Engineer: The target is the sulfur carrier subunit of molybdopterin synthase from Chloracidobacterium. The site spans several strands, their neighbouring loops and a helix residue, and the binder is a nanobody.

Target sequence: MTVSTRLDIAVFGQCRALIGQPTASVQVSVPTTAAAVLAAVCRQYPQLAPFEGSLLVAVNEEYARPDTPIRAGDDVAVFPPIAGG

Starting nanobody: EVQLVESGGGLVQPGGSLRLSCAASGFTIDKYSMSWVRQAPGKGLEWVAVILGIGDYIDYVDSVKGRFTISRDNAKKSLYLQMNSLRAEDTAVYYCARTDRLTGPFYGNFDVRGQGTLVTVSS

Modelled complex:
């Protein structure tokens, strides 16, 4: 069974500039995947939608694959690939 | 035990430069995201810069971009903030911080924080 929760997601670089704030807050049902969270971020913050295919997701200080699981309490970030990526 | 100690603050004129240092003990800084935050007189904490544990990704608050540079030396367990073209509004106590969550600095939440070093920019 999944549980609906609000994730605060750190955003960096152009993502922060596009949405005008350092965090993205999205409602998701956990457990979920990095791809689903990224899709939810782009839905909530349409300024990011054109970049969805190129954005990176980090979970708990590691780069995520699209199927990387995300659970309540995980530390999630979204950022463009141009720096150190 | 885990500690962070800031140094390098002082009085400078507008347009001047300072380099802040943060000595870490009890952990290796390359595995953590590290931040500089500051508190101006009578104000709340403001995030200034971050260097991520992942890939050394770096970001800054817009007001310091192009003027400040965060860096770290993992062998010396040290974090640095090079501050150039200083302005009066940069006057603050500057803190080095380790975060266990990447959103923490934006809400003033840190795993470990130093005691701070005062930077005063005044004519």
């Amino acid at each position: 069974m999944t549980v609906s929760t609000r994730l605060d997601i750190a955003v960096f670089g152009q993502c922060r500039a596009l949405i005008g704030q350092p965090t993205a807050s999205v409602q998701v049902s956990v457990p979920t995947t990095a791809a689903a969270v990224l899709a939810a971020v782009c839905r909530q913050y349409p300024q990011l939608a054109p970049f969805e295919g190129s954005l990176l997701v980090a979970v708990n200080e590691e780069y995520a694959r699209p199927d990387t699981p995300i659970r309540a309490g995980d530390d999630v970030a979204v950022f463009p690939p141009i720096a150190g990526g | 035990e885990v500690q962070l100690v800031e140094s390098g603050g002082g009085l400078v004129q507008p347009g001047g430069s300072l380099r802040l240092s943060c000595a870490a003990s009890g952990f290796t800084i390359d595995k953590y995201s590290m931040s500089w935050v500051r508190q101006a007189p009578g104000k709340g904490l403001e995030w200034v810069a971050v260097i991520l544990g992942i890939g050394d990704y770096i970001d800054y608050v817009d007001s310091v971009k192009g003027r400040f540079t965060i860096s770290r030396d993992n062998a010396k367990k040290s974090l640095y903030l090079q501050m150039n073209s200083l302005r009066a509004e940069d006057t603050a106590v500057y803190y080095c911080a380790r975060t266990d969550r990447l959103t923490g600095p934006f809400y003033g939440n840190f795993d470990v924080r130093g005691q701070g070093t005062l930077v005063t920019v005044s004519s």

How do they meet?

Analyst: None of these binders has been made or tested, so all structures and binding effects are predictions. Numbering is sequential along each chain, with no antibody scheme. The binder's CDR2 and CDR3 gather around target F12, while binder D59 forms a salt bridge with target R16. Each variant is built on and compared with the best design so far, the template.

Engineer: Summarise what L102->F does to binding.

Analyst: Binding is predicted to improve. This CDR3 leucine lies against target F12 and D75, with a backbone hydrogen bond to D75. Phenylalanine keeps those contacts and adds target A58, E61, V76 and A77, probably filling the space better. Although the binder loses contact with target D8, this becomes the template.

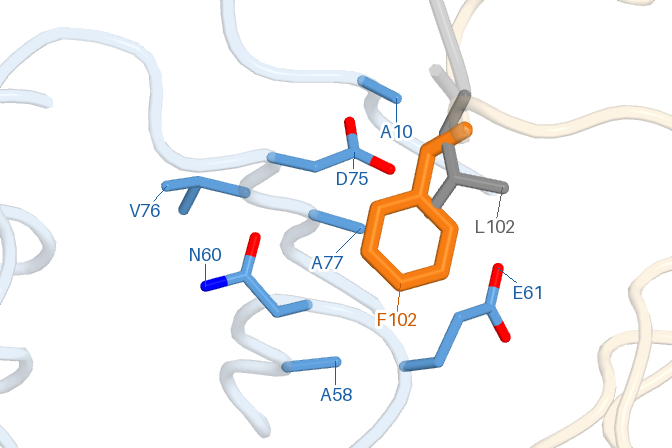
L102->F near target A58, E61, D75 and A77, with the old side chain gray, the new one orange and target residues blue. The close-ups each come from a single predicted structure, whose polar contacts are dashed; the discussion ignores those that don't recur across predictions.

Engineer: Claim: T103->L makes a better binder than the template. Agree or disagree?

Analyst: Disagree; predicted binding is far worse. The CDR3 threonine rests on target A10 and T23. The variant has no reliable placement on the target, so contacts cannot explain the drop. The template stands.

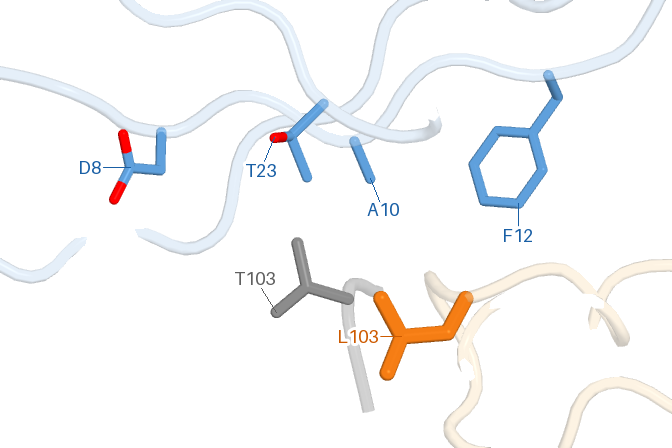
T103->L beside target D8, A10, F12 and T23.

Engineer: Is the D100->L variant predicted to bind more strongly?

Analyst: Yes, it appears to, and it is carried forward. In CDR3, the aspartate only grazes target D75, and leucine only grazes target E61 and D75. Removing a negative charge beside these acidic residues may relieve repulsion.

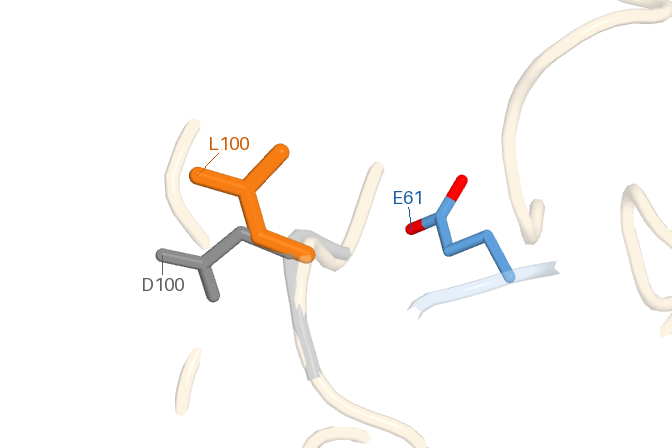
D100->L near target E61.

Engineer: Should I worry that S33->N with P105->I might wreck binding?

Analyst: No, the pair is expected to enhance it, and both join the template. Neither old residue has a steady target contact at this stage. N33 in CDR1 hydrogen-bonds to target E61, and I105 in CDR3 leans on target F12. An amide suits a carboxylate and a nonpolar chain suits a ring, but either replacement could account for the gain.

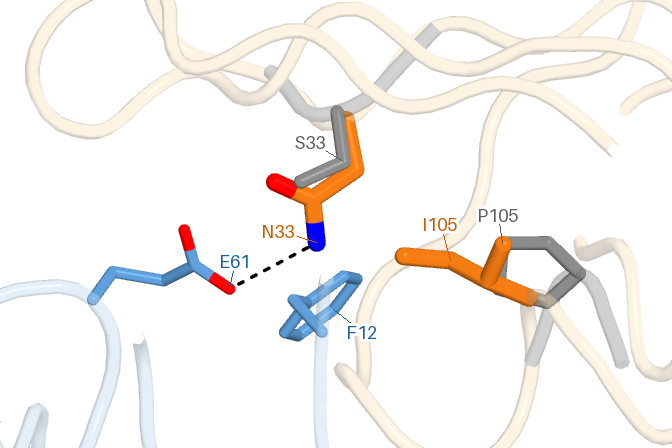
S33->N and P105->I with target F12 and E61.

Engineer: What's the verdict on F102->K?

Analyst: Neutral, with predicted binding about the same. Lysine still lies along target F12, D75 and A77 and keeps the backbone hydrogen bond. It gives up target A58, V76 and F79 but forms salt bridges with E61 and D75, which plausibly offset the lost packing. The template keeps F102.

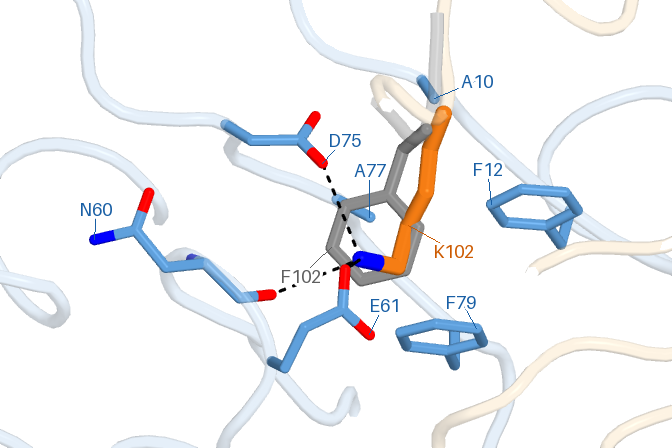
F102->K among target F12, E61, D75 and A77.

Engineer: Sum up the effect of V50->L with R101->H.

Analyst: Computed binding is much reduced, so neither is kept. In CDR2, L50 presses on target F12, which valine only brushed, but binder D59 and I105 lose their contact with that ring. In CDR3, histidine stays against target D75 but lacks arginine's hydrogen bonds to the backbone of target G73 and D74. Either replacement could be responsible.

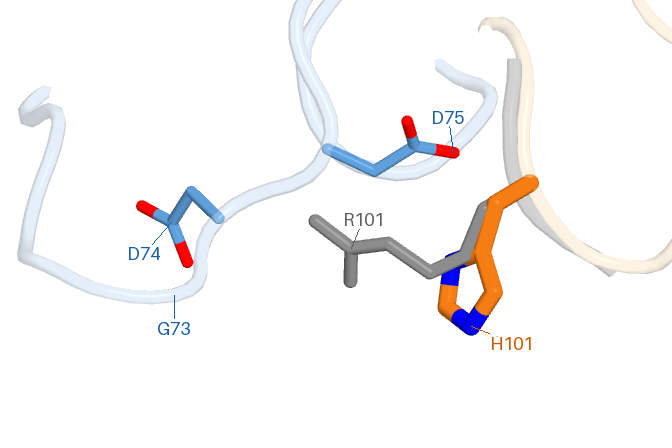
R101->H beside target G73, D74 and D75.

Engineer: Suppose I claim T103->N beats the template. Do you agree?

Analyst: No, it is predicted to bind worse, and is dropped. Asparagine keeps threonine's contact with target A10 and adds hydrogen bonds to the backbone of target D8 and A10. The contacts don't explain the loss, though burying an amide can cost more in shed water than its new bonds repay.

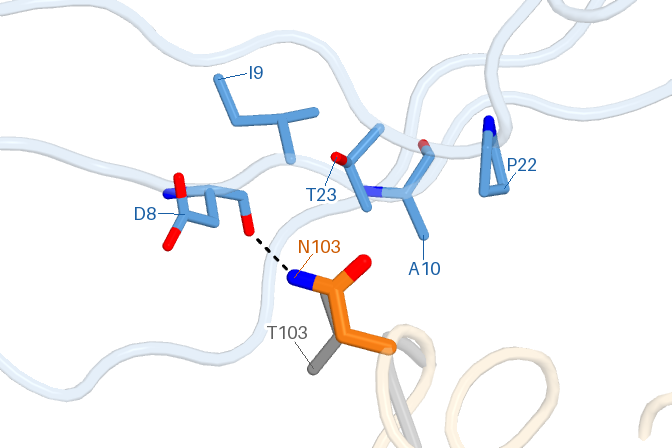
T103->N near target D8, I9, A10 and T23.

Engineer: Is a variant with I54->V, Y57->F, T103->L and G108->L predicted to bind more strongly?

Analyst: Yes, modelled binding is stronger, and all four enter the template. In CDR2, V54 keeps target E62 and Y63 while trading E61 for A58 and F79. Binder F57 keeps target F12 and F79 while trading I82 for G13 and P80. In CDR3, L103 touches target D8 and T23 as well as A10, and position 108 has no steady contact before or after.

Better nonpolar fit is plausible, but no single replacement can take the credit. T103->L alone fares far worse in an earlier template, so its effect seems to depend on the surrounding binder residues.

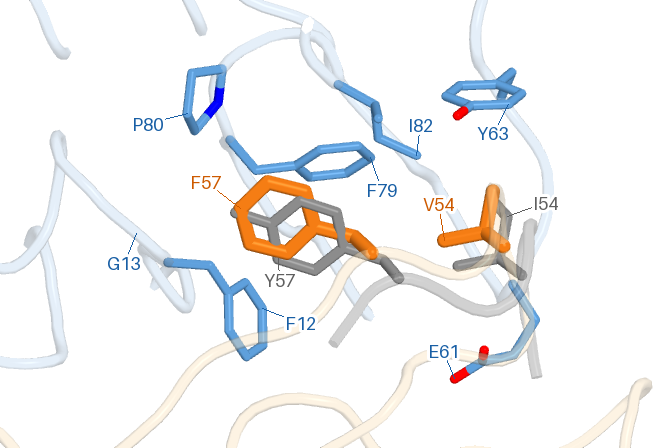
Y57->F and I54->V with target F12, G13, Y63, F79 and P80.

Engineer: I'm worried N33->Y might wreck binding. Should I be?

Analyst: Yes, binding is predicted to worsen sharply. Asparagine hydrogen-bonds to target E61, whereas the tyrosine variant finds no convincing bound arrangement. The ring may be too bulky there. N33 stays.

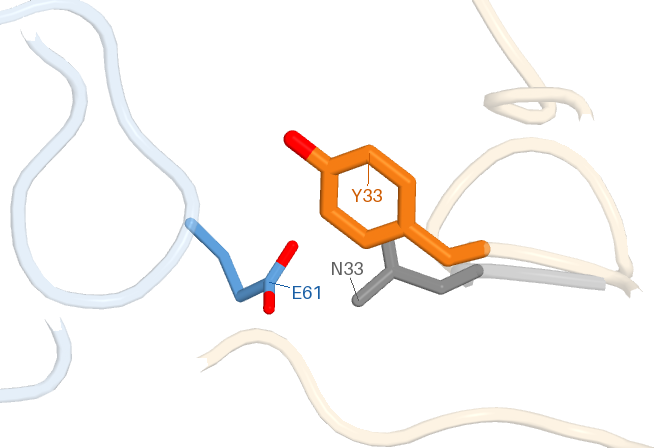
N33->Y near target E61, laid onto the template's pose.

Engineer: And the verdict on T28->D?

Analyst: Neutral; computed binding is essentially unchanged. Neither residue at this CDR1 position makes a lasting target contact, which probably explains why the charge matters little. The template keeps threonine.

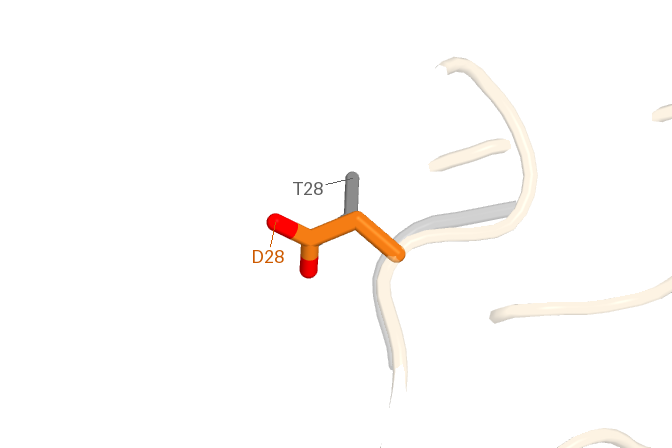
T28->D, with no target residue close enough to draw.

Engineer: Summarise the binding consequence of Y107->P.

Analyst: Predicted binding is reduced. The CDR3 tyrosine hydrogen-bonds to target T23, while proline makes no steady contact. Binder L103 also shifts from target T23 to I9, so proline may reshape the loop as well as remove a bond. Y107 is retained.

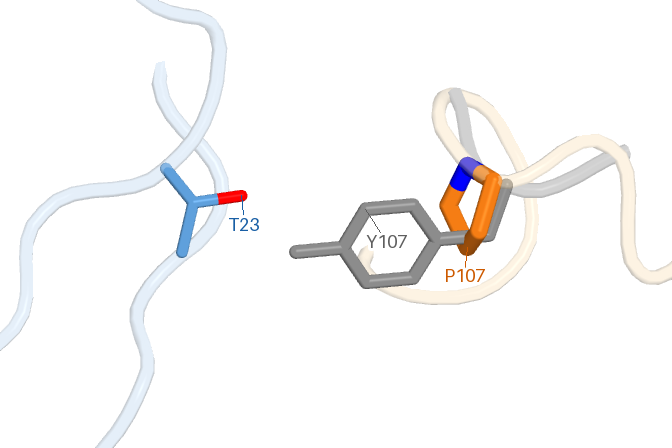
Y107->P beside target T23.

Engineer: Claim: D59->W improves on the template. Agree or disagree?

Analyst: Disagree; it is expected to bind far worse. This CDR2 aspartate pairs with target R16 and hydrogen-bonds to the backbone of target G13. The variant cannot be placed with confidence, perhaps because tryptophan removes the charge and crowds a polar spot. D59 stays.

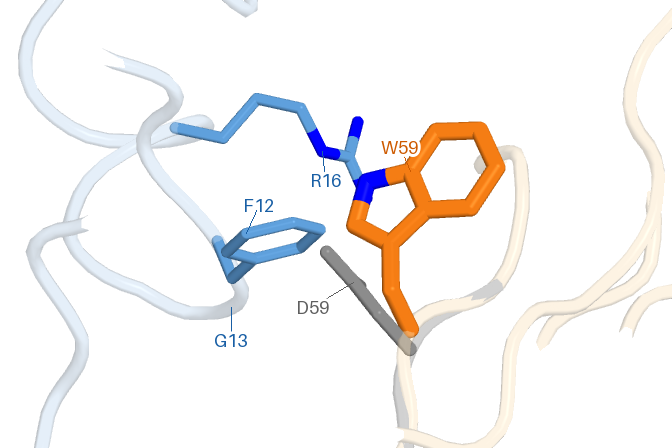
D59->W laid onto the template's pose, near target F12, G13 and R16.

Engineer: Is F102->V predicted to strengthen binding?

Analyst: No, binding appears far weaker, and the template is unchanged. Phenylalanine spans target F12, A58, E61 and D75 through A77, while valine yields no dependable complex. Its short, branched chain probably cannot reach across, so being nonpolar seems insufficient.

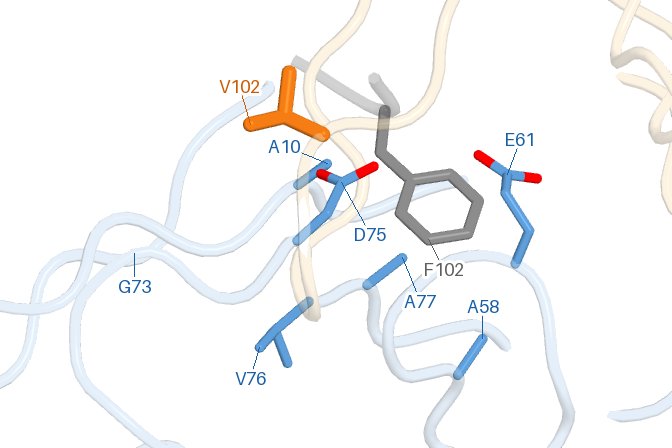
F102->V laid onto the template's pose, among target A58, E61, D75 and A77.

Engineer: Should I be concerned about F102->N?

Analyst: Yes, predicted binding falls steeply, so F102 remains. No trustworthy bound structure emerges. Asparagine is short and polar, and likely supplies neither the ring's packing nor the reach and charge that let lysine pair with target E61 and D75.

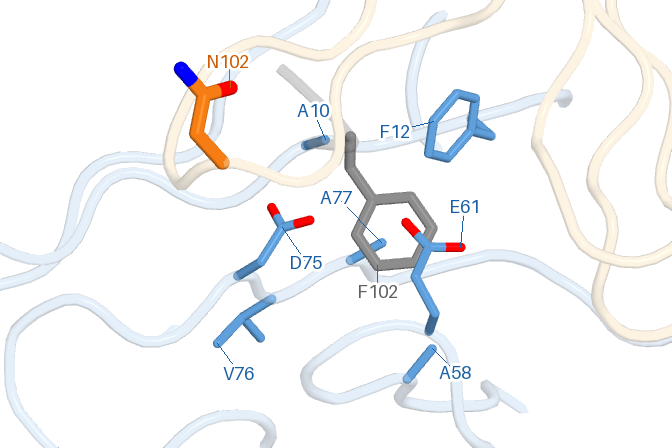
F102->N laid onto the template's pose, near target F12, E61, D75 and A77.

Engineer: What's the verdict on L100->K?

Analyst: Neutral in the predictions, so L100 stays. Both residues only skim target E61 and D75. Elsewhere, binder D62 gains a salt bridge with target R16, while hydrogen bonds to target G73 and T23 are lost. Lysine matching leucine fits the idea that what helps here is the absence of negative charge.

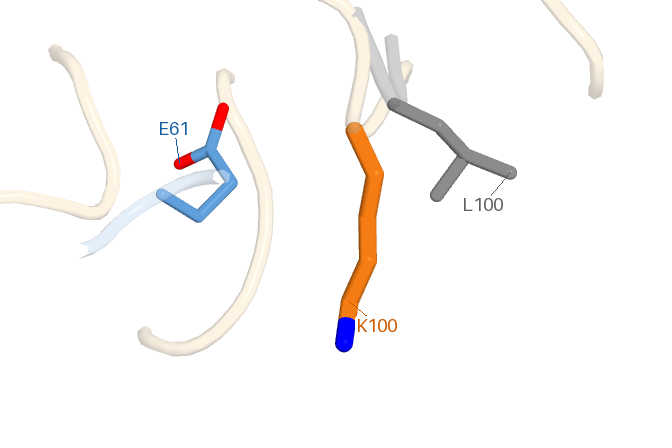
L100->K near target E61.

Engineer: Sum up the variant combining L52->Y, V54->R, F102->V and F106->D.

Analyst: Predicted binding is greatly reduced, and none is kept. In the template, binder L52, F102 and F106 all touch target F12, and binder V54 sits against target A58, E62, Y63 and F79. The variant has no reliable docked position. F102->V is very damaging alone and may suffice, so the other replacements cannot be judged.

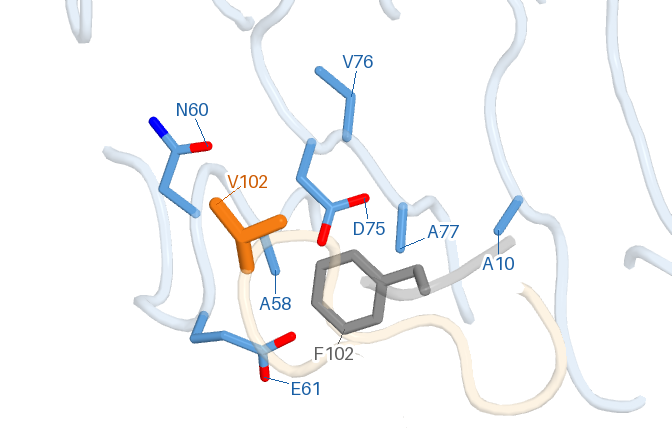
F102->V from the combined variant, laid onto the template's pose near target A58, E61, D75 and A77.

Engineer: Claim: F57->V, L100->K, F102->R and F106->I together make a better binder. Agree?

Analyst: Disagree; modelled binding is far worse, and the template stands. The variant removes aromatic rings that all meet target F12, and its own contacts are too uncertain to describe. Lost packing is a reasonable guess. L100->K is neutral alone, but the other effects cannot be separated.

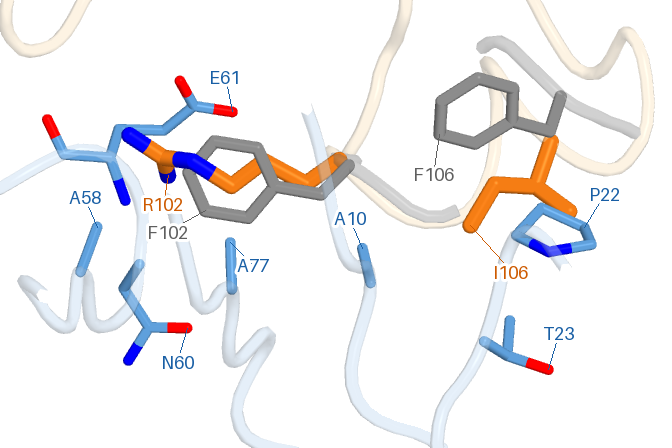
F102->R and F106->I near target A10, P22, T23, E61 and A77.

Engineer: Which design is best overall?

Analyst: The one carrying S33->N, I54->V, Y57->F, D100->L, L102->F, T103->L, P105->I and G108->L. It is predicted to bind far better than the start, with a confidently modelled interface.

Final nanobody: EVQLVESGGGLVQPGGSLRLSCAASGFTIDKYNMSWVRQAPGKGLEWVAVILGVGDFIDYVDSVKGRFTISRDNAKKSLYLQMNSLRAEDTAVYYCARTLRFLGIFYLNFDVRGQGTLVTVSS

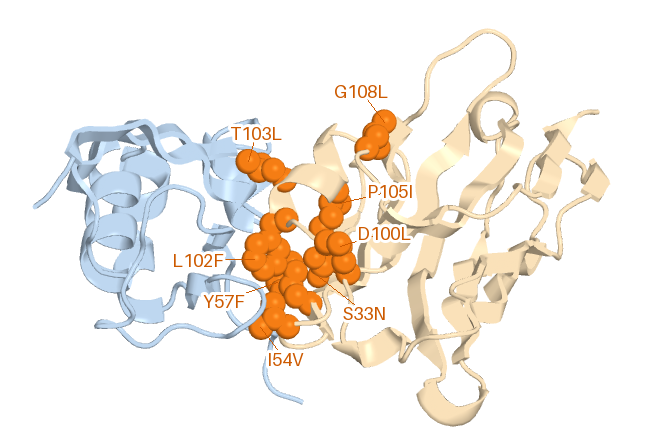
The final complex, with the target pale blue, the binder pale orange and side chains that differ from the start as orange spheres.

Engineer: So what does this target want from a binder?

Analyst: The predictions favour nonpolar side chains around target F12, supplied by binder L52, F57, F102, I105 and F106, with V54 and L103 covering neighbouring surfaces. Position 102 seems to need reach: phenylalanine beats leucine, and lysine does about as well as phenylalanine.

Around that core, they favour matched polar partners: binder N33 for target E61, binder D59 for target R16 and G13, and binder Y107 for target T23. Binder R101 bonds to the backbone of target G73, though its contribution is never isolated.

In the binder, they argue against aspartate at 100, short side chains at 102, bulky rings at 33 or 59, asparagine at 103 and proline at 107. Leucine at 103 is favoured only in company with other replacements, so it needs judging in each template.